The target is acetyl-CoA carboxylase from Lacticaseibacillus, possibly a single domain of it.

Target sequence: MDKIELSKYSQVIYARAQELFTKHRNTRYWLTVVNERYDQQFNFFFNIVPRGQRHKSIPLHTLERYSLPLLERTVAELRSVLPVTYEFVGFTGMTWPESGRVIQYRREFDE

Starting minibinder sequence: MEFEVDFLEPLEELSEEEKERLKDVLIEKAREEIKEIPPGEIDLFPFPAELPRGPVEVQVVARPGRFIAFINIGGKEKMARVIKKEKQ

All structures and binding outcomes here are computational predictions, and none has been measured.

How does E9D+I42A+L44E+M79D compare with the starting binder, its parent?

Prediction: It ranks far lower, and the binder shifts position. Binder L44 rests against target T32, V34, F45 and S57, whereas E44 keeps only T32 and brings a negative charge near target E87. Binder A42 loses target N43 and P59, while D9 and D79 both form salt bridges with target R37. Lost nonpolar packing and charge repulsion probably outweigh the added salt bridge.

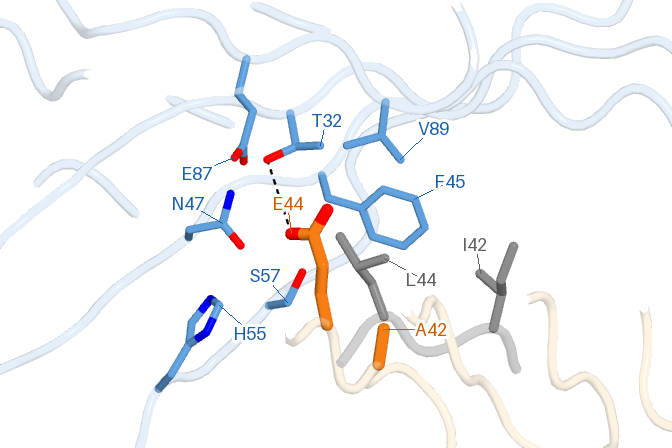
Binder replacements L44E+I42A, with old side chains in gray, new ones in orange, and target residues including T32, F45, S57 and E87 in blue. In every panel, a dashed line is a polar contact in that particular model; only those that persist from model to model count as bonds in the text.

What does F70L+M79W do to the same parent?

Prediction: Predicted affinity falls. Binder W79 extends its position's reach from target R37 and Y38 to N35 and E36, but L70 gives up target V34 and G90, keeping only V89. Binder I42, L44 and R63 also lose contacts, so the bulky tryptophan may disturb the wider fit.

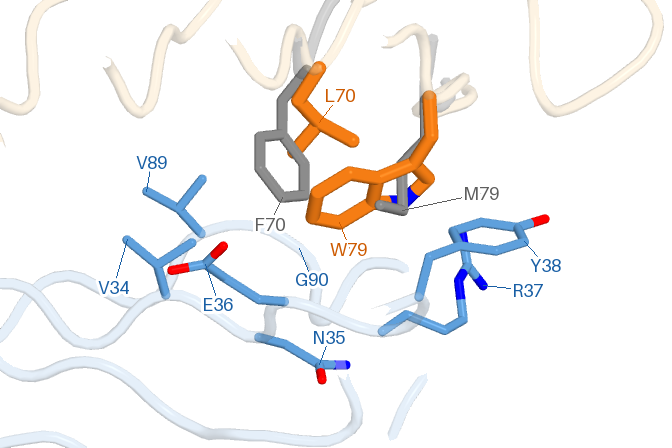
F70L+M79W beside target V34, R37, Y38 and V89.

How does the variant L8K+L44K+N72M fare?

Prediction: It is far inferior by the score, and no reliable bound arrangement emerges. In the parent, L8 touches target Y38, L44 covers the patch around target V34 and F45, and N72 hydrogen bonds to target Y105. Putting charged lysines in place of two packing leucines is a plausible cause.

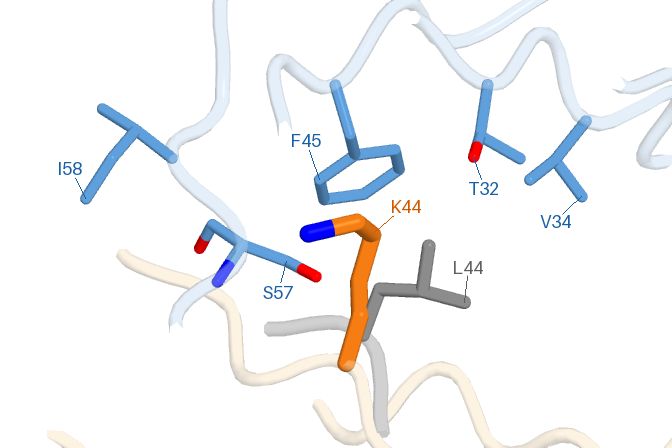
L44K overlaid on the parent's pose, near target T32, V34, F45 and S57.

Where does L8F+L44H+V61N rank against the parent?

Prediction: It ranks much lower. Binder H44 retains target T32 and F45 but loses V34 and S57, N61 trades target E36 for F45, and R63 loses its salt bridge to target E36. Binder F8 adds contact with target R37. The more polar side chains at 44 and 61 may be a poor match for the nonpolar surface beneath them.

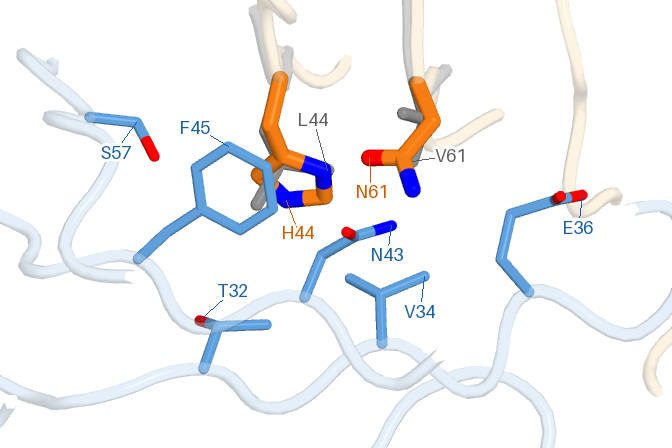
L44H+V61N with target T32, V34, E36 and F45.

What follows from D43E+E57Y+R63H+E77K?

Prediction: Predicted affinity falls sharply, and the binder cannot be placed with confidence. The parent's D43 hardly meets the target, but its E57 pairs with target R106, its R63 with target E36 and D39, and its E77 hydrogen bonds to target G90 and T92. Replacing several polar anchors at once probably explains the drop.

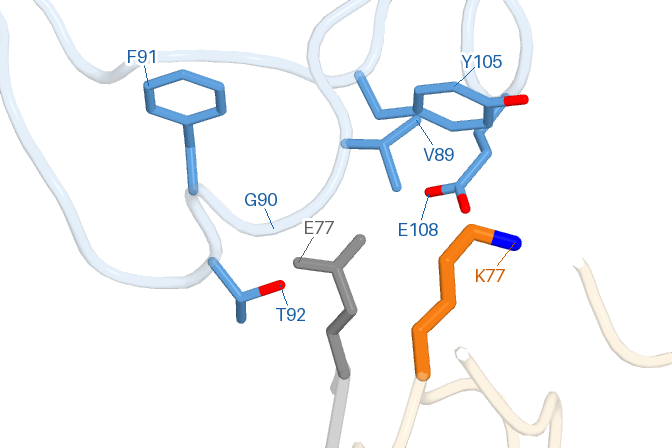
E77K near target G90, F91, T92 and Y105.

Is L8R+N72V+K76F+E77R expected to help or hurt?

Prediction: It is expected to hurt greatly, and its position on the target is uncertain. The parent's L8 packs against target Y38, and its N72 hydrogen bonds to target Y105. Its E77 bonds to the target loop at G90 and T92, where arginine, a hydrogen bond donor, is unlikely to substitute for an acceptor.

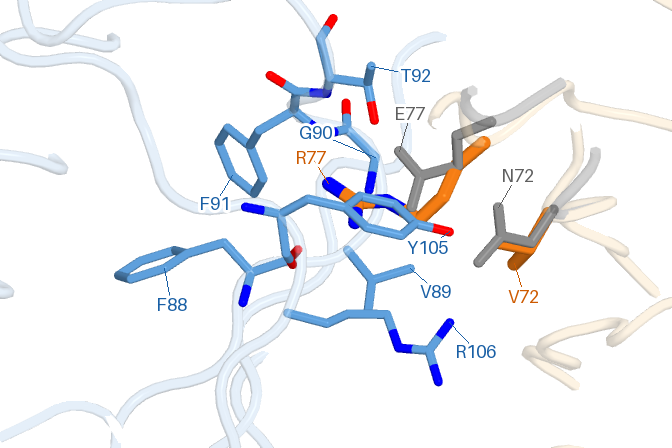
N72V+E77R superimposed on the parent's pose, with target G90, T92 and Y105.

How does Q59H+N72R+K76I+M79Q compare?

Prediction: It ranks higher and becomes the parent. Binder Q59 only grazed the target, whereas H59 hydrogen bonds to target E87 and Y105 and lies against V89. Binder R72 reaches target T92 with a hydrogen bond and now packs against Y105. Binder Q79 keeps target R37 and Y38, and I76 makes little contact. Fuller engagement around target Y105 is a likely benefit, though no replacement is tested alone.

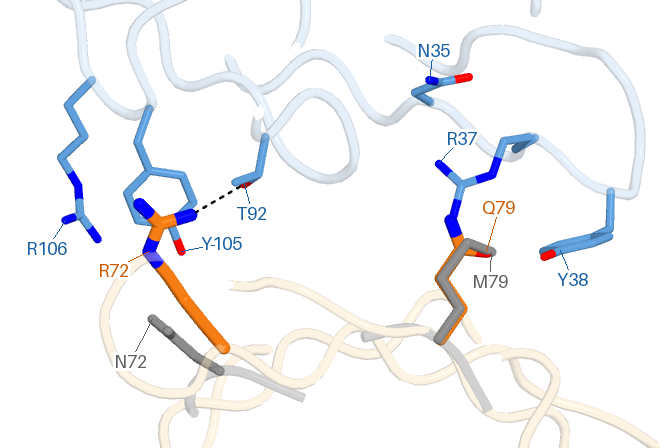
N72R+M79Q with target R37, Y38, T92 and Y105.

What happens when this parent receives L44Y+R81Q?

Prediction: Predicted affinity rises, and both replacements are carried forward. Binder Y44 meets the same target residues as leucine, T32, V34, F45 and S57, and preserves the backbone hydrogen bond to S57. Binder position 81 has no lasting contact before or after. The larger ring may cover the patch more fully, but the contacts alone do not explain the gain.

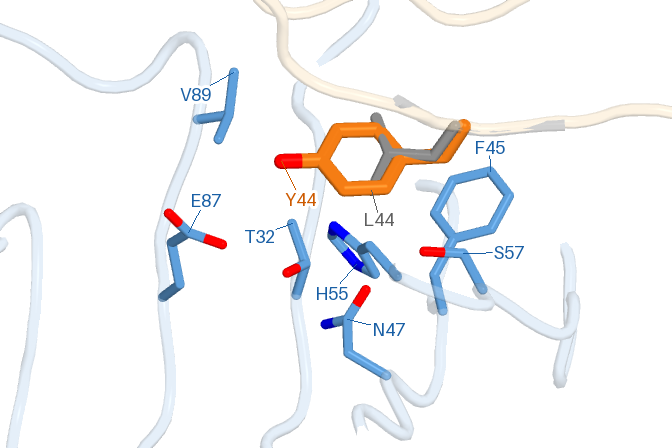
L44Y among target T32, F45, S57 and E87.

What is the effect of E57D+R63T+R66K+Q79N?

Prediction: The variant is inferior by the score. Binder T63 loses the salt bridges to target E36 and D39 and the hydrogen bond to Q41, and D57 no longer bonds to target Y105. Binder K66 still pairs with target D39, and N79 still touches target Y38. Shorter reach at 57 and 63, with the lost positive charge, is the likely cost.

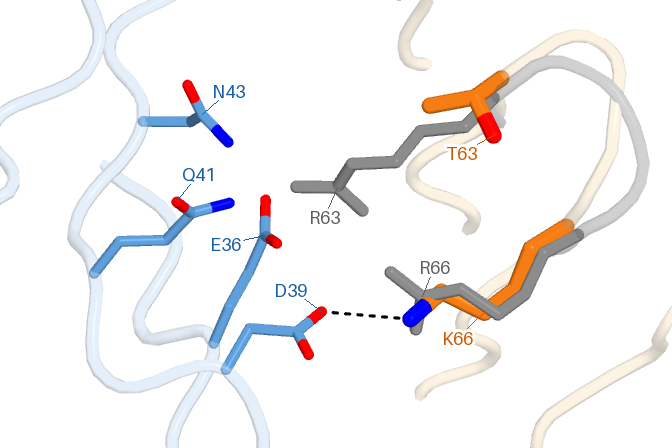
R63T+R66K beside target E36, D39 and Q41.

Where does P52K+P64S+F70V rank?

Prediction: It ranks higher and takes over as parent. Binder positions 52 and 64 make no stable target contact, and V70 keeps only target V89 from the phenylalanine's broad footprint. Elsewhere, binder D6 gains hydrogen bonds to target Y38, L8 gains target R37, and E57 is no longer close to the like charge of target E87. The binder may settle more favorably overall, but which replacement allows this is unresolved.

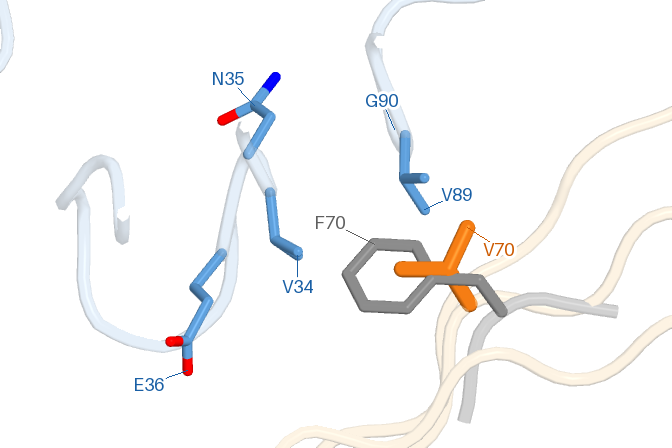
F70V with target V34, N35, E36, V89 and G90.

How does E9A+Y44F+R66D+Q81N fare against this parent?

Prediction: Predicted affinity is much lower. Binder A9 loses the salt bridge to target R37, and D66 loses the one to target D39, while F44 and N81 keep their packing partners. Reversing the charge near an acidic part of the target is a reasonable suspect, although removal of the tyrosine hydroxyl may also matter.

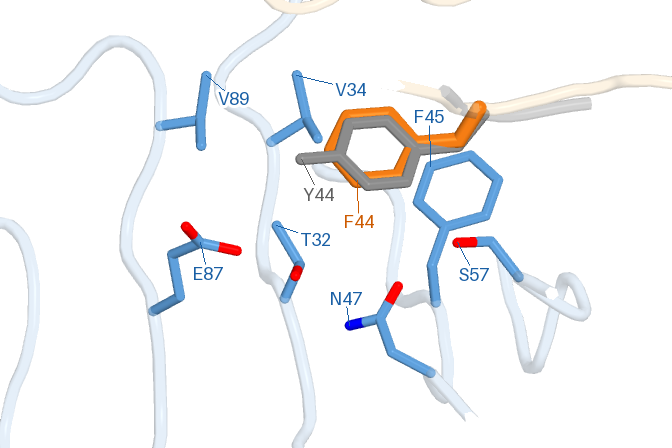
Y44F against target T32, V34, F45 and S57.

What does D6S+Y44F+R72Y+E77R do?

Prediction: It ranks far lower, with no dependable model of the complex. The parent uses D6 to hydrogen bond to target Y38, R72 to bond to target T92, and E77 to hold the target backbone from G90 to T92. Disrupting that network probably hurts, and the share due to Y44F cannot be separated.

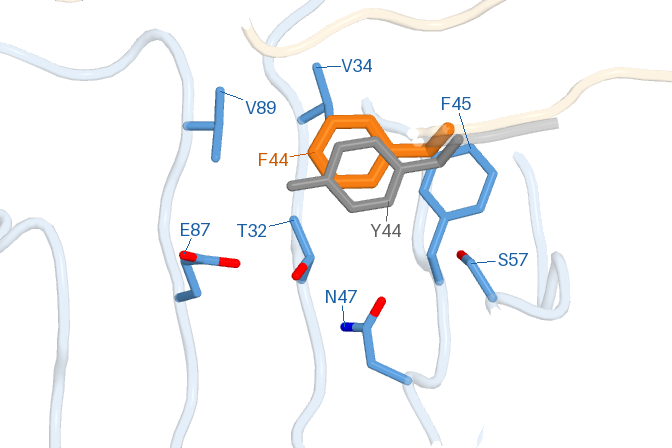
Y44F placed on the parent's pose, near target T32, V34, F45 and S57.

Does E57R+Q81F change the ranking?

Prediction: The variant ranks lower. Binder R57 keeps the hydrogen bond to target Y105 but sits near the positive charge of target R107. Binder F81 touches target Y38 as glutamine did, yet D6 loses its bonds to that tyrosine and L8 loses target R37. Either repulsion or the loosened hold on this target loop could be responsible.

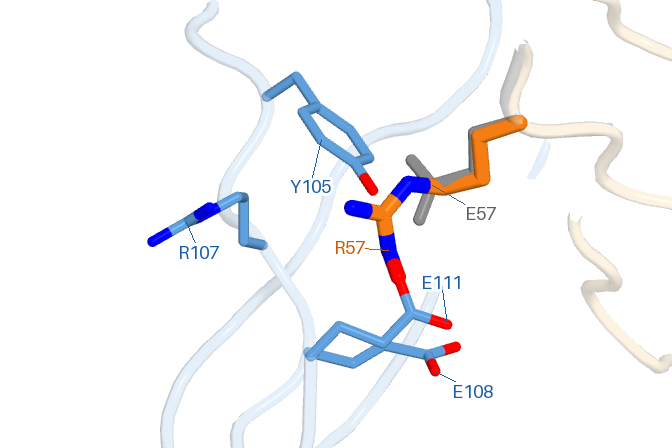
E57R near target Y105, R107 and E108.

What comes of F7H+L8F+Y44L?

Prediction: These replacements are expected to hurt. Binder H7 gains a hydrogen bond and packing with target Y38, but F8 scarcely reaches the loop that leucine held, and D6 loses its bonds there. Binder L44 lacks the tyrosine's contact with target V34. This agrees with the earlier gain from L44Y+R81Q, though the changes at 7 and 8 may contribute.

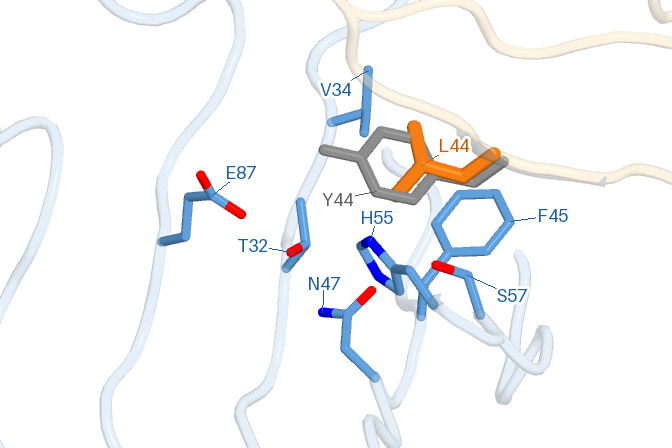
Y44L with target T32, V34, F45 and S57.

How does V70F+E77S compare with the parent?

Prediction: Predicted affinity falls steeply. Binder F70 regains its broad footprint, including target V34, N35 and E36. Binder S77, however, has only a backbone hydrogen bond to target T92 in place of glutamate's network along G90, F91 and T92. Binder H59 and R72 lose hydrogen bonds too. Extra packing apparently cannot make up for these polar contacts.

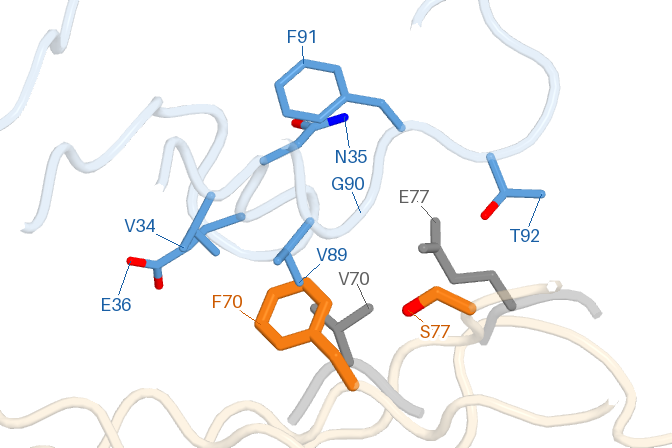
V70F+E77S beside target V34, V89, G90, F91 and T92.

What is expected of H59F+R72S+Q81R+I83V?

Prediction: By the score, it is far inferior. Binder F59 still lies against target V89 and Y105 but cannot make histidine's hydrogen bond, and S72 loses both target T92 and Y105. Binder R81 keeps target Y38, and V83 stays off the interface. The losses at 59 and 72 offer the most direct explanation.

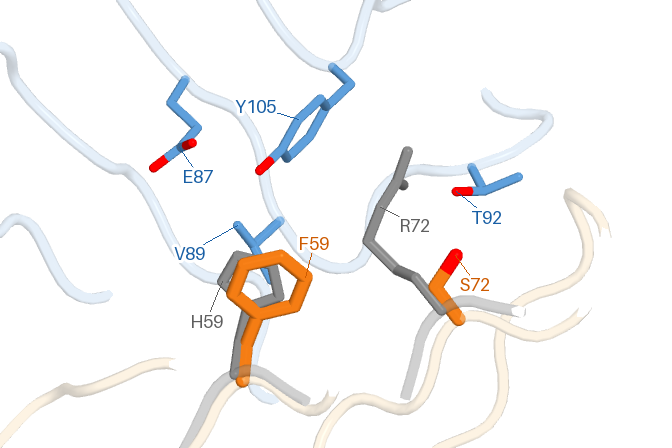
H59F+R72S with target E87, V89, T92 and Y105.

Where does H59I+E77R+Q81Y stand?

Prediction: It ranks much lower, and how it would sit on the target is unclear. Isoleucine cannot supply the hydrogen bond from binder H59 to target Y105. Every variant with a positive residue at binder position 77 has lacked a reliable placement, which implicates E77R without isolating it.

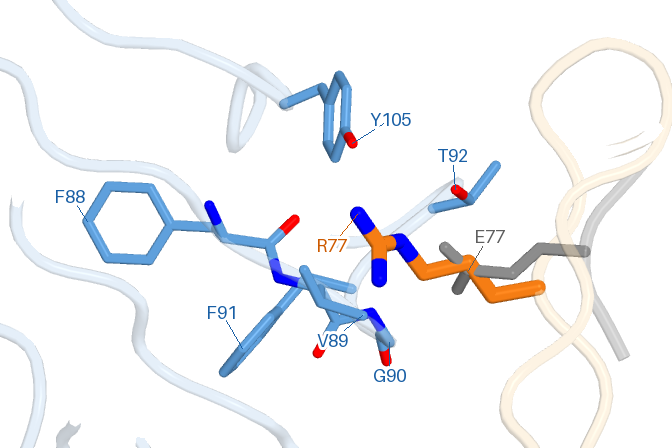
E77R overlaid on the parent's pose, beside target G90, F91 and T92.

What is the result of E9A+I42R+R63K?

Prediction: Predicted affinity is about the same, so the parent stays. Binder A9 loses the salt bridge to target R37, while R42 keeps target F45 and P59 and adds hydrogen bonds to N43 and T62. Binder K63 preserves the salt bridges to target E36 and D39. Gains and losses may cancel, or each may be small.

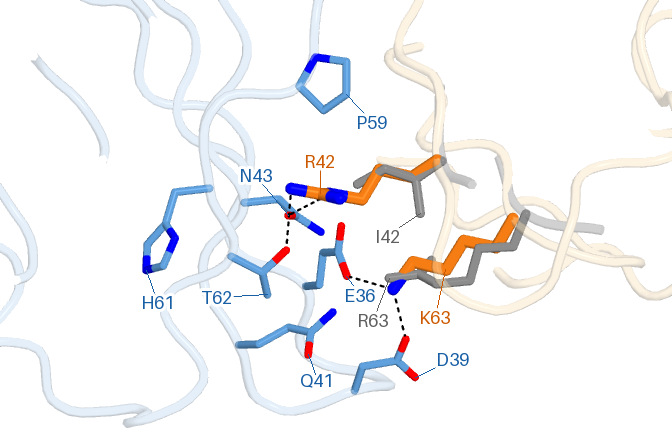
I42R+R63K with target E36, D39, N43, P59 and T62.

The best design combines Q59H+N72R+K76I+M79Q, L44Y+R81Q and P52K+P64S+F70V. It ranks far higher than the starting binder, and its interface is predicted with confidence.

Final sequence: MEFEVDFLEPLEELSEEEKERLKDVLIEKAREEIKEIPPGEIDYFPFPAELKRGPVEVHVVARSGRFIAVIRIGGIEKQAQVIKKEKQ

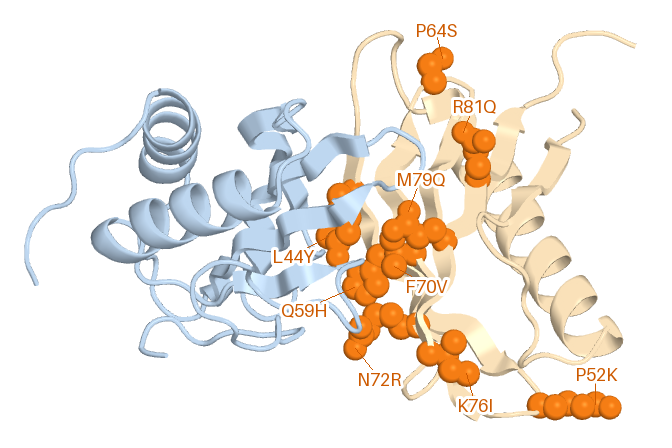
The final complex, with the target in pale blue, the binder in pale orange, and side chains that differ from the start as orange spheres.

Because replacements always come in groups, preferences at single positions are inferences. The predictions favor a largely nonpolar center, with binder Y44 and V61 covering target V34 and F45. Tyrosine at 44 features in the best design and leucine is workable, while variants with glutamate, lysine, histidine or phenylalanine there all rank far lower, alongside other changes. Binder position 42 appears to accept isoleucine or arginine, both long enough to span target F45 and P59, and a small valine suffices at 70.

Around this center, the predictions favor well-matched polar groups. On one side, binder E77 holds the target backbone from G90 to T92, supported by R72, H59 and E57, which hydrogen bond to target T92 or Y105. On the other, long positive side chains at binder positions 63 and 66 meet the acidic patch of target E36 and D39, while binder D6, L8 and Q79 hold the target loop at R37 and Y38. The salt bridge from binder E9 seems more dispensable.

The binder changes to avoid are a charge at 44, reversed charges at 57, 66 and especially 77, and short side chains at 63, 72 or 77. Added bulk is not favored when it comes at the expense of these hydrogen bonds and salt bridges.